# Minibinder variants against an Fe2OG dioxygenase domain-containing protein

The target is an Fe2OG dioxygenase domain-containing protein from Gammaproteobacteria.

Target sequence: MTTQVENRWHFGVPIFEAQLPGLLEKRELLRDRLLALQAEEEGVARSNQRGWHSRDDLHKSSDPLLQWLTEQIYQLGVQLIRHAEGGGTESPVFLSSLWANINDFGAWNAPHAHLPCEWSGCIYVDVEESPSEESNGIHPGDIMFFDPVPVGAPYRKSSTVSYTPRNGTLYLFPGYLMHMVAPHYEEKPRISMAFNFRLGDVLTSVAR

Starting binder sequence: GKVKLMLFKAMENLYLAVVVLIDDKGNMYPIKAAVAYISDELAEELNGYEVPFENEEEVQEAVRYLERRLGVRF

The two are predicted to dock like this:
Amino acid sequence: MTTQVENRWHFGVPIFEAQLPGLLEKRELLRDRLLALQAEEEGVARSNQRGWHSRDDLHKSSDPLLQWLTEQIYQLGVQLIRHAEGGGTESPVFLSSLWANINDFGAWNAPHAHLPCEWSGCIYVDVEESPSEESNGIHPGDIMFFDPVPVGAPYRKSSTVSYTPRNGTLYLFPGYLMHMVAPHYEEKPRISMAFNFRLGDVLTSVAR
Amino acid sequence: GKVKLMLFKAMENLYLAVVVLIDDKGNMYPIKAAVAYISDELAEELNGYEVPFENEEEVQEAVRYLERRLGVRF
């Protein structure tokens, strides 16, 4: 007797990876603008260890370059969020924060999440694409994600995944997902930007 | 160099474990990471665990010890 097998998958954790339209073309201009901002502002303390973290509201800037960037992030983010929603109710989408990280030699980002935001992401403005020799599959500057389903960890081969980003890359992932950024050891600063999305209530979006 | 364990509490009895190498200049290199389901008492005992090493075998010995204590696979 041949046993037929069916399986169904549930509770997936999406991590989107895409190229942000136009970022590579404007990369050097954006890099220079962020370095100028760092020279003008003291920054804030968050998960950054020995790195510079800008104010969180760069998406509200009057700077035309940052306005352009905000629009690109918003449009791609909405597209990816809609894809994750699978054609169900389309929640209102708000880009709630945008900031820059400039990580000098040995700077890193400690493990954290972005609750209560529904989605979080980052883009890579100026990073080393041929990183030095890896250590056990972890390269300098990698973004690392931790398995959000901890009760199963002893029964799986791994409870983390690591991604080595390239310039122009955007990642988008659930805001509950714990992650870190490994330190890098290049004299040239590592420059990335991060953002959060909040989703509204559908009743709120159609309320009169 | 040294092998060091860093633990970050995510929630009750749930920790993010990062094993790092620290070179002679004090630079930190993550080599392993995992999610560990351990008590706060065990986490307090192990957080900051740090041992010197001279070669790769000693690093692997430390990693295997931490796998056993944390109940994880790195």
């Amino acid at each position: 007797m041949t046993t037929q097998v069916e399986n169904r998958w549930h509770f997936g954790v999406p991590i989107f990876e895409a190229q942000l339209p136009g970022l590579l073309e404007k990369r050097e201009l954006l890099r220079d603008r962020l370095l100028a901002l760092q020279a003008e502002e003291e920054g804030v303390a968050r998960s950054n260890q020995r790195g510079w973290h800008s104010r969180d509201d760069l998406h509200k800037s009057s700077d035309p370059l940052l306005q352009w960037l905000t629009e690109q992030i918003y449009q791609l983010g909405v597209q990816l969020i809609r894809h994750a929603e699978g054609g169900g109710t389309e929640s209102p989408v708000f880009l709630s924060s945008l900031w820059a990280n400039i990580n000098d030699f040995g700077a890193w980002n400690a493990p954290h999440a972005h609750l209560p935001c529904e989605w979080s992401g980052c883009i890579y403005v100026d990073v080393e694409e041929s990183p030095s020799e890896e250590s056990n599959g972890i390269h300098p500057g990698d973004i690392m994600f931790f398995d959000p389903v901890p009760v199963g960890a002893p029964y799986r081969k791994s409870s983390t995944v690591s991604y080595t980003p390239r310039n122009g890359t955007l990642y988008l992932f659930p805001g509950y997902l714990m992650h870190m950024v490994a330190p890098h050891y290049e004299e040239k600063p590592r420059i990335s930007m991060a953002f959060n999305f909040r989703l509204g209530d559908v009743l709120t979006s159609v309320a009169r | 160099g040294k092998v060091k364990l860093m633990l970050f509490k995510a929630m009750e009895n749930l920790y993010l474990a990062v094993v790092v190498l620290i070179d002679d200049k004090g630079n930190m290199y993550p080599i392993k990471a995992a999610v560990a389901y351990i008590s706060d008492e065990l986490a307090e005992e192990l957080n900051g665990y740090e041992v010197p090493f001279e070669n790769e075998e000693e690093v692997q010995e430390a990693v295997r010890y931490l796998e056993r204590r944390l109940g994880v696979r790195f």

All structures and binding outcomes here come from computation, not from experiment.

## Design 1: p.Phe8Tyr

Consider p.Phe8Tyr, which is predicted to worsen binding relative to the starting binder, our first baseline. Phe8, in the binder's first strand, rests against target Pro111. With tyrosine there, the binder has no reliable placement on the target. The only added group is a hydroxyl, which may be costly to bury against a nonpolar surface. Phe8 stays.

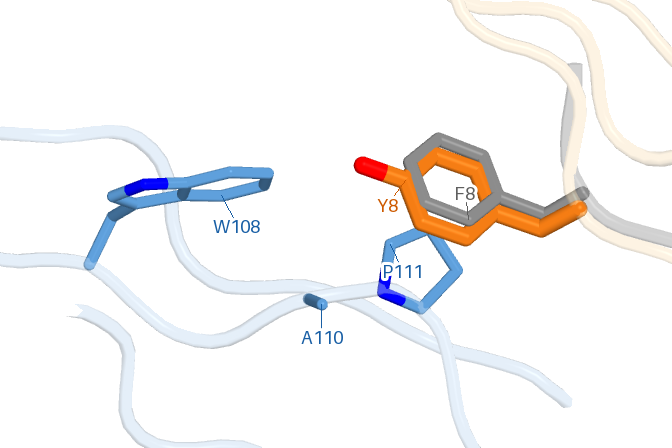
The p.Phe8Tyr replacement, with the old side chain in gray, the new one in orange, and target Trp108, Ala110 and Pro111 in blue. Only one of the repeated predictions is pictured each time, with dashes for its possible hydrogen bonds; some don't hold up in repeat predictions, and the text doesn't count them.

## Design 2: p.Arg73Gln

In the model, p.Arg73Gln renders the binder neither more nor less potent. Arg73, in a loop at the binder's end, only grazes target Arg156 and Lys157, while glutamine settles against Lys157. Removing a positive charge beside two basic residues might be expected to help, but the contact may be too peripheral to matter. The baseline is unchanged.

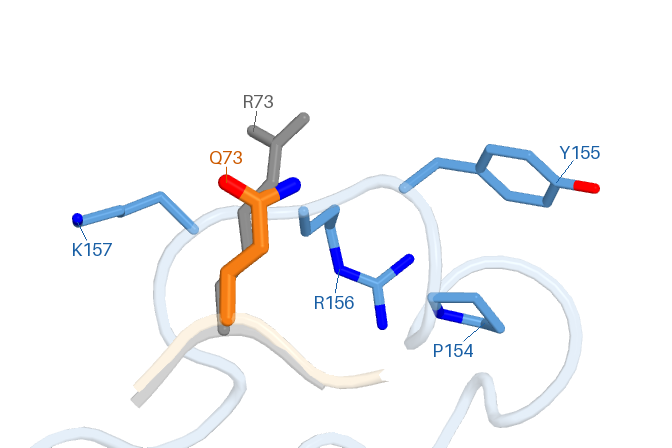
The p.Arg73Gln replacement beside target Pro154, Tyr155, Arg156 and Lys157.

## Design 3: p.Ala33Ile

In our computational screen, p.Ala33Ile is predicted to weaken binding greatly. Ala33, in the binder's third strand, touches target Phe146 and makes a backbone hydrogen bond to target Thr160. The isoleucine variant cannot be positioned with confidence. The strand probably runs so close to the target here that a methyl group fits and a bulky, branched side chain does not. Ala33 is retained.

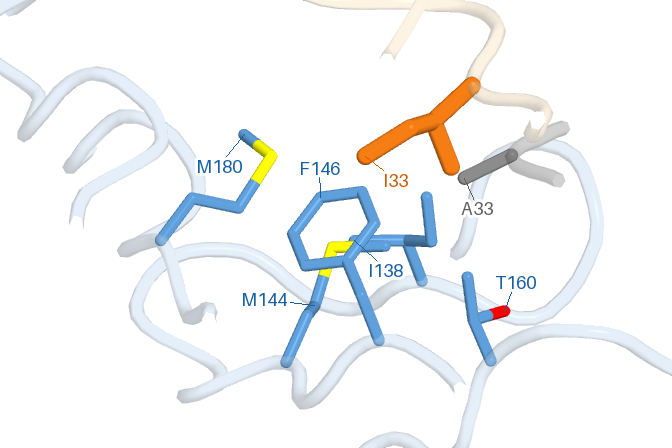
The p.Ala33Ile replacement among target Ile138, Met144, Phe146, Thr160 and Met180.

## Design 4: p.Arg73His

The change is p.Arg73His, and the computed verdict is neutral for binding. Like arginine, histidine in this binder loop merely brushes target Arg156 and Lys157, and it adds an equally faint contact with target Pro154. Together with the glutamine result, this suggests that the side chain at position 73 contributes little. The baseline keeps arginine.

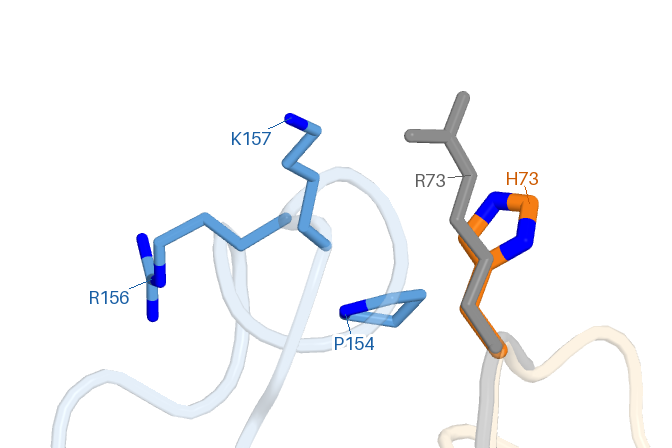
The p.Arg73His replacement near target Pro154, Arg156 and Lys157.

## Design 5: p.Phe8Ile

The p.Phe8Ile variant is expected to show weaker binding than the baseline. It gives up the binder's aromatic ring against target Pro111, and no dependable bound arrangement emerges. Isoleucine is also nonpolar, so hydrophobicity alone seems insufficient. The flat face of phenylalanine is probably a better partner for the proline ring. The replacement is dropped.

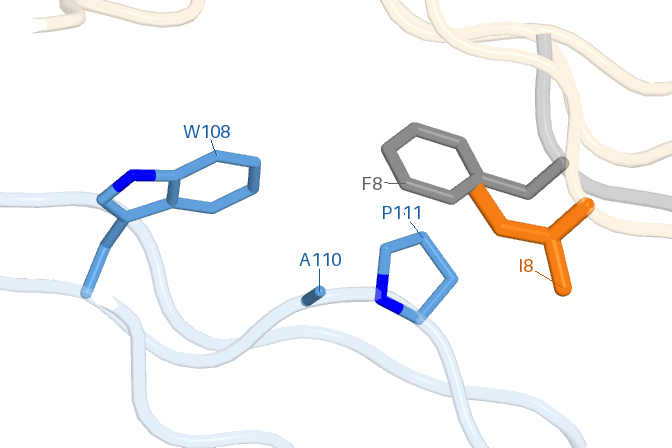
The p.Phe8Ile replacement with target Trp108, Ala110 and Pro111.

## Design 6: p.Val35Leu

Consider p.Val35Leu, which is predicted to improve binding. Val35, in the binder's third strand, contacts target Phe146, Asp147 and Ser159, with a backbone hydrogen bond to the serine. Leucine trades these for target Pro148 and Pro150. Elsewhere, binder Phe8 picks up target Ala110, and binder Pro30 gains target Met144 and Met180.

The longer side chain may suit the nonpolar prolines and let the rest of the binder sit more snugly, outweighing the lost hydrogen bond. This design becomes the baseline.

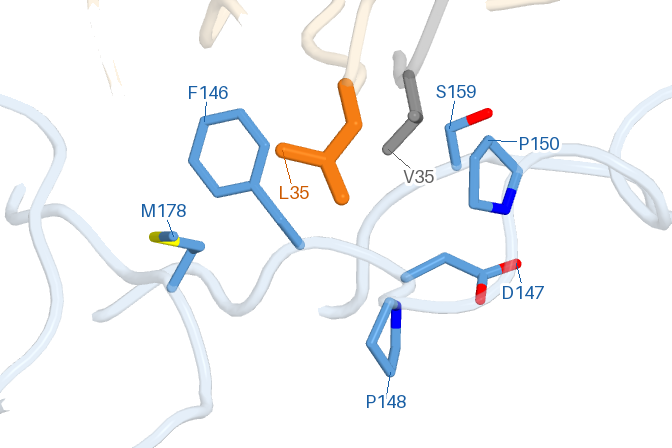
The p.Val35Leu replacement among target Phe146, Asp147, Pro148, Pro150, Ser159 and Met178.

## Design 7: p.Met6Glu

As modelled, p.Met6Glu renders the binder far less potent. Met6, in the binder's first strand, lies against target Trp108, and the glutamate variant yields no trustworthy complex. Methionine is flexible and polarizable, which suits an indole ring. A carboxylate in its place would probably have to shed water without gaining a compensating charge. Met6 stays.

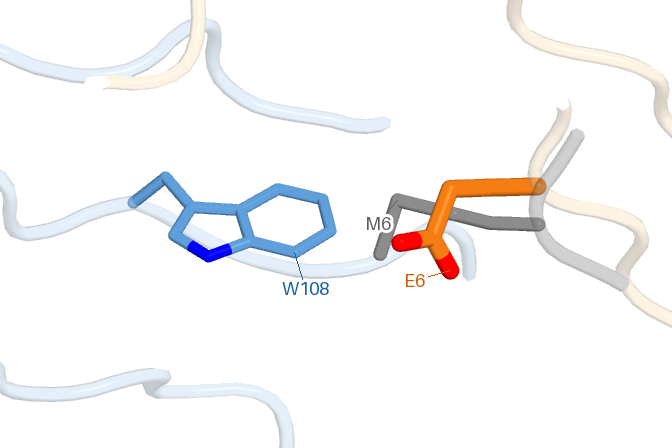
The p.Met6Glu replacement next to target Trp108.

## Design 8: p.Leu16Val

Our screen predicts that p.Leu16Val weakens binding. Leu16, in the binder's second strand, touches target Pro111, Phe146 and Met178. Valine keeps the same partners, but the binder shifts on the target. Binder Val18 loses target Met180, and binder Asn27 moves from target Tyr185 to target Arg50. At target Trp108, binder Met28 exchanges its packing for a backbone hydrogen bond, and binder Val20 comes into contact.

Valine branches right beside the backbone, and accommodating that shape may push the binder into a poorer overall fit. The replacement is not carried forward.

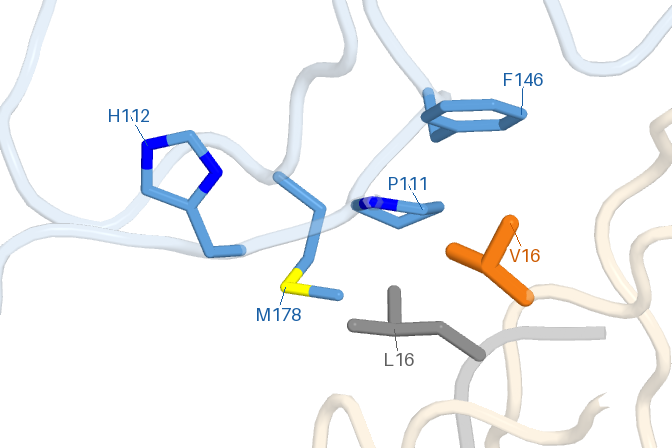
The p.Leu16Val replacement with target Pro111, His112, Phe146 and Met178.

## Design 9: p.Pro30Val

For p.Pro30Val, the predicted verdict is destabilizing for binding. Pro30, in the binder's third strand, nestles among target Met144, Met180, Ala182 and Pro183. Valine holds on to Met144 and Ala182 and reaches target Ile138, but loses Met180 and Pro183. The two residues are similar in size, so this patch seems to favor the shape of the proline ring or the backbone geometry it imposes. Pro30 is retained.

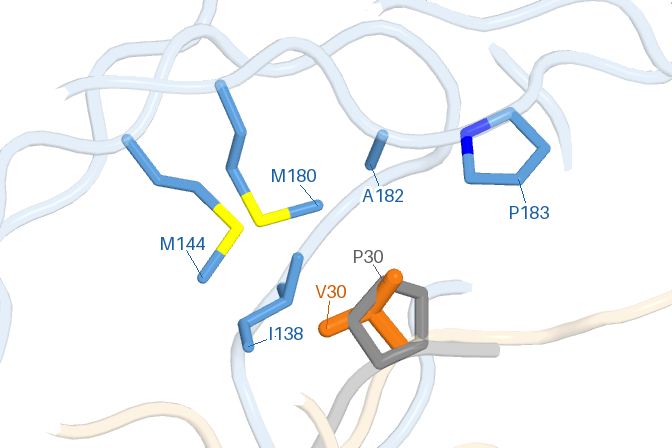
The p.Pro30Val replacement among target Ile138, Met144, Met180, Ala182 and Pro183.

## Design 10: p.Asn27Arg

The p.Asn27Arg variant is expected to bind more strongly than the baseline. Asn27, in the binder's third strand, touches only target Tyr185. Arginine preserves that contact, extends to target Phe105 and forms a salt bridge with target Glu133. Both its length and its charge plausibly help, since it can lie along aromatic rings while presenting a positive tip to the acid. The new baseline carries Arg27 and Leu35.

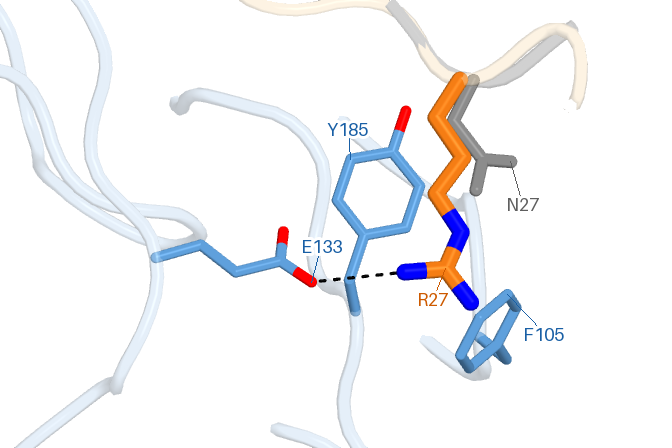
The p.Asn27Arg replacement beside target Phe105, Glu133 and Tyr185.

## Design 11: p.Met28Ala

Consider p.Met28Ala, which sharply worsens predicted binding. Met28, in the binder's third strand, spans target Trp108 and Pro183 and makes a backbone hydrogen bond to target Tyr185. With alanine, the binder's position becomes uncertain. A methyl group is probably too short to cover both rings, leaving a gap where methionine provides nonpolar contact. The baseline keeps Met28.

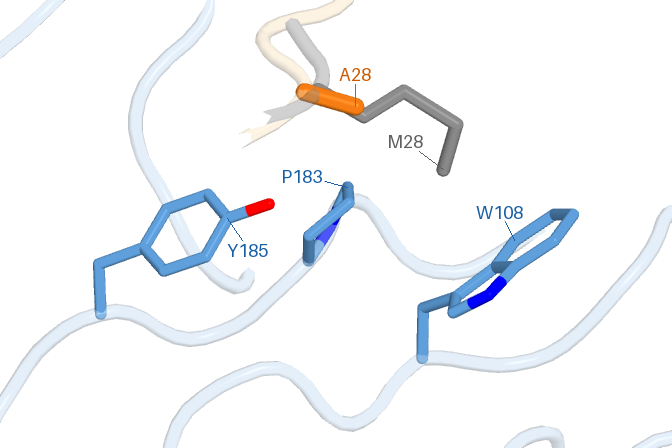
The p.Met28Ala replacement with target Trp108, Pro183 and Tyr185.

## Design 12: p.Phe8Val

The p.Phe8Val replacement is predicted to render the binder much less potent. In the current baseline, binder Phe8 covers target Trp108, Ala110 and Pro111. Valine reaches only Pro111, and a new contact between binder Leu35 and target Phe146 does not make up the difference. Read alongside tyrosine and isoleucine, this points to a need for a broad, flat and wholly nonpolar side chain. Phe8 again stays.

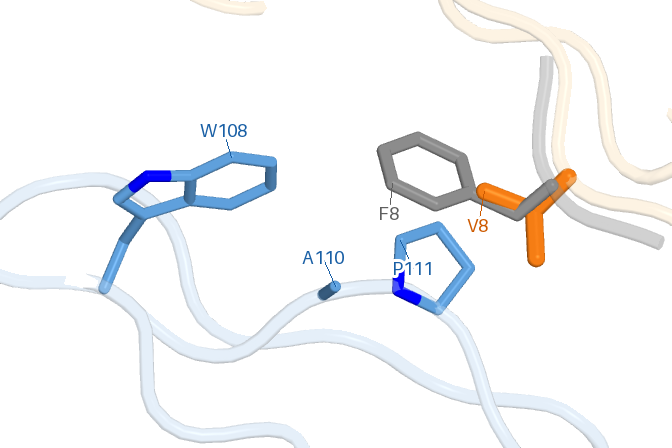
The p.Phe8Val replacement beside target Trp108, Ala110 and Pro111.

## Design 13: p.Phe74Ala

In our computational screen, p.Phe74Ala is predicted to leave binding about the same. Phe74, the binder's last residue, shares a backbone-to-backbone hydrogen bond with target Ser159, whereas alanine only skims target Pro154. Binder Arg73 loses the contact with Pro154 and the backbone hydrogen bond to Ser159 that it makes in this baseline. Binder Tyr29 also leaves target Ser135, while binder Leu14 gains target Pro150.

The binder's tail can apparently rearrange at little net cost. The replacement is not adopted.

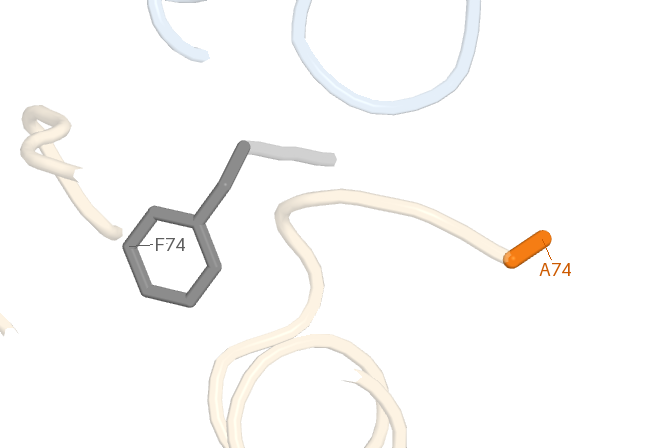
The p.Phe74Ala replacement, with the old binder overlaid on the new pose and no target residue near enough to draw.

## Design 14: p.Met28Gly

The change is p.Met28Gly, and the computed verdict is strongly destabilizing for binding. Glycine preserves the backbone hydrogen bond to target Tyr185 but has no side chain to set against target Trp108 and Pro183. Binder Phe8, Ile31 and Leu35 also lose target Ala110, Ser135 and Pro148, respectively. New contacts from binder Leu14 to target Pro150 and from binder Tyr37 to target Val151 do not compensate.

As with alanine, the likely cause is the loss of methionine's nonpolar bulk, and the hydrogen bond alone appears insufficient. The baseline stands.

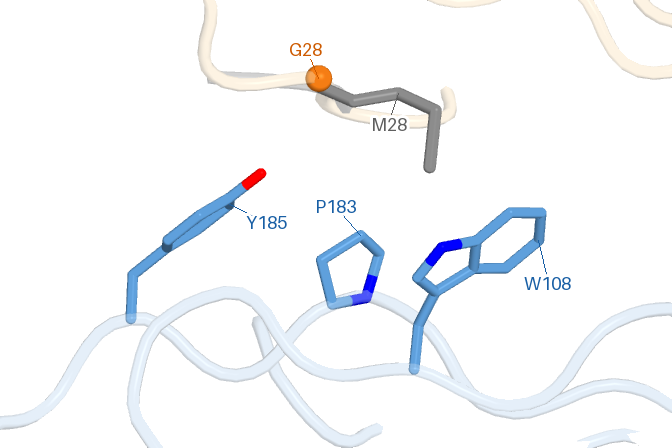
The p.Met28Gly replacement near target Trp108, Pro183 and Tyr185.

## Design 15: p.Leu16Ala

The p.Leu16Ala variant is expected to show stronger binding than the baseline. Alanine in the binder's second strand still touches target Pro111 and Phe146 but no longer reaches target Met178. Binder Leu35 gains target Phe146 and gives up target Pro148, and binder Tyr29 loses target Ser135.

The contacts alone do not explain the gain. One possibility is that space is tight here: alanine relieves crowding, whereas valine, although smaller than leucine, adds bulk right next to the backbone. Ala16 joins Arg27 and Leu35 in the baseline.

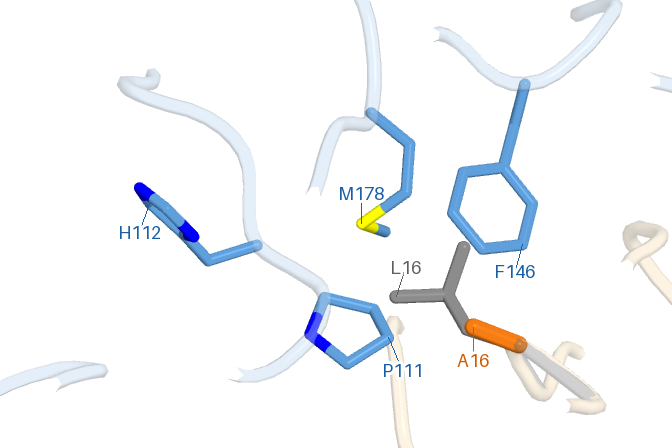
The p.Leu16Ala replacement with target Pro111, His112, Phe146 and Met178.

## Design 16: p.Phe53Val

Consider p.Phe53Val, which leaves predicted binding roughly as it is. Position 53 lies in the binder's fourth strand, and neither phenylalanine nor valine makes a lasting contact with the target, which probably explains the tolerance. Binder Ile31 loses its contact with target Ser135 at no evident cost. Phe53 is retained.

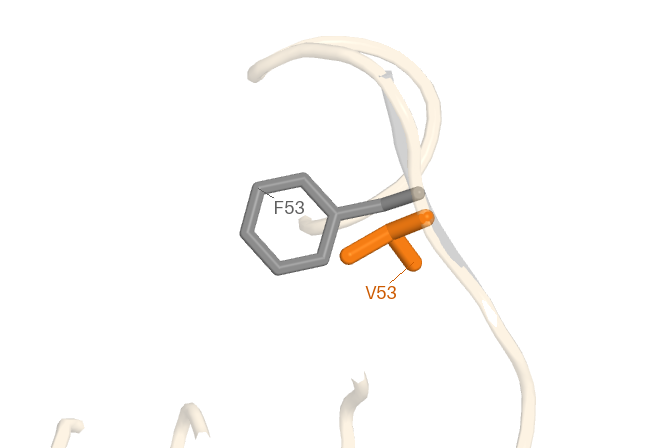
The p.Phe53Val replacement, with no target residue close enough to show.

## The best design and what the target favors

The best design is p.Leu16Ala/p.Asn27Arg/p.Val35Leu. Its predicted binding is far better than that of the starting binder, and its interface is modelled with confidence.

Final binder sequence: GKVKLMLFKAMENLYAAVVVLIDDKGRMYPIKAALAYISDELAEELNGYEVPFENEEEVQEAVRYLERRLGVRF

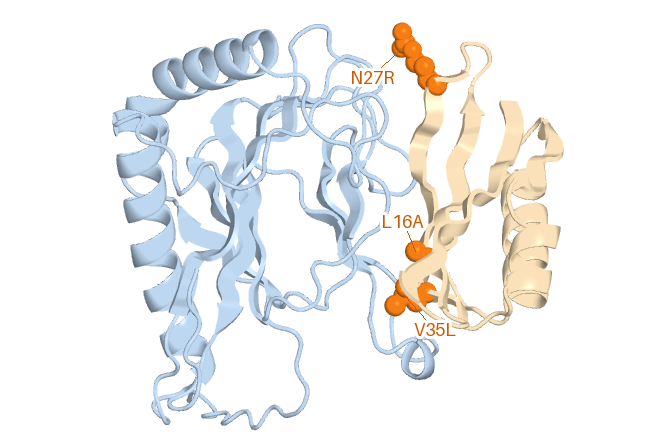
The whole final complex, with the target in pale blue, the binder in pale orange and the side chains that differ from the start as orange spheres.

The predictions favor a largely nonpolar face built on the binder's first three strands. Binder Met6, Phe8 and Met28 all meet target Trp108, with Phe8 extending to target Ala110 and Pro111, and Met28 to target Pro183. Long nonpolar side chains are preferred at positions 6 and 28, and a plain aromatic ring at 8.

Around target Phe146, the favored combination is alanine at binder positions 16 and 33 with leucine at 35, which in the final model also touches target Met178. Binder Pro30 suits the patch formed by target Met144, Met180, Ala182 and Pro183. Arginine is favored over asparagine at binder position 27, against target Phe105 and Tyr185. Its salt bridge is absent from the final model, where binder Tyr29 hydrogen-bonds to target Glu133, so its reach may matter as much as its charge.

The replacements tried at binder positions 53, 73 and 74 make little predicted difference. The predictions argue against a negative charge at position 6, a hydroxyl or a branched aliphatic side chain at 8, truncation at 28, and beta-branched residues at 16, 30 and 33.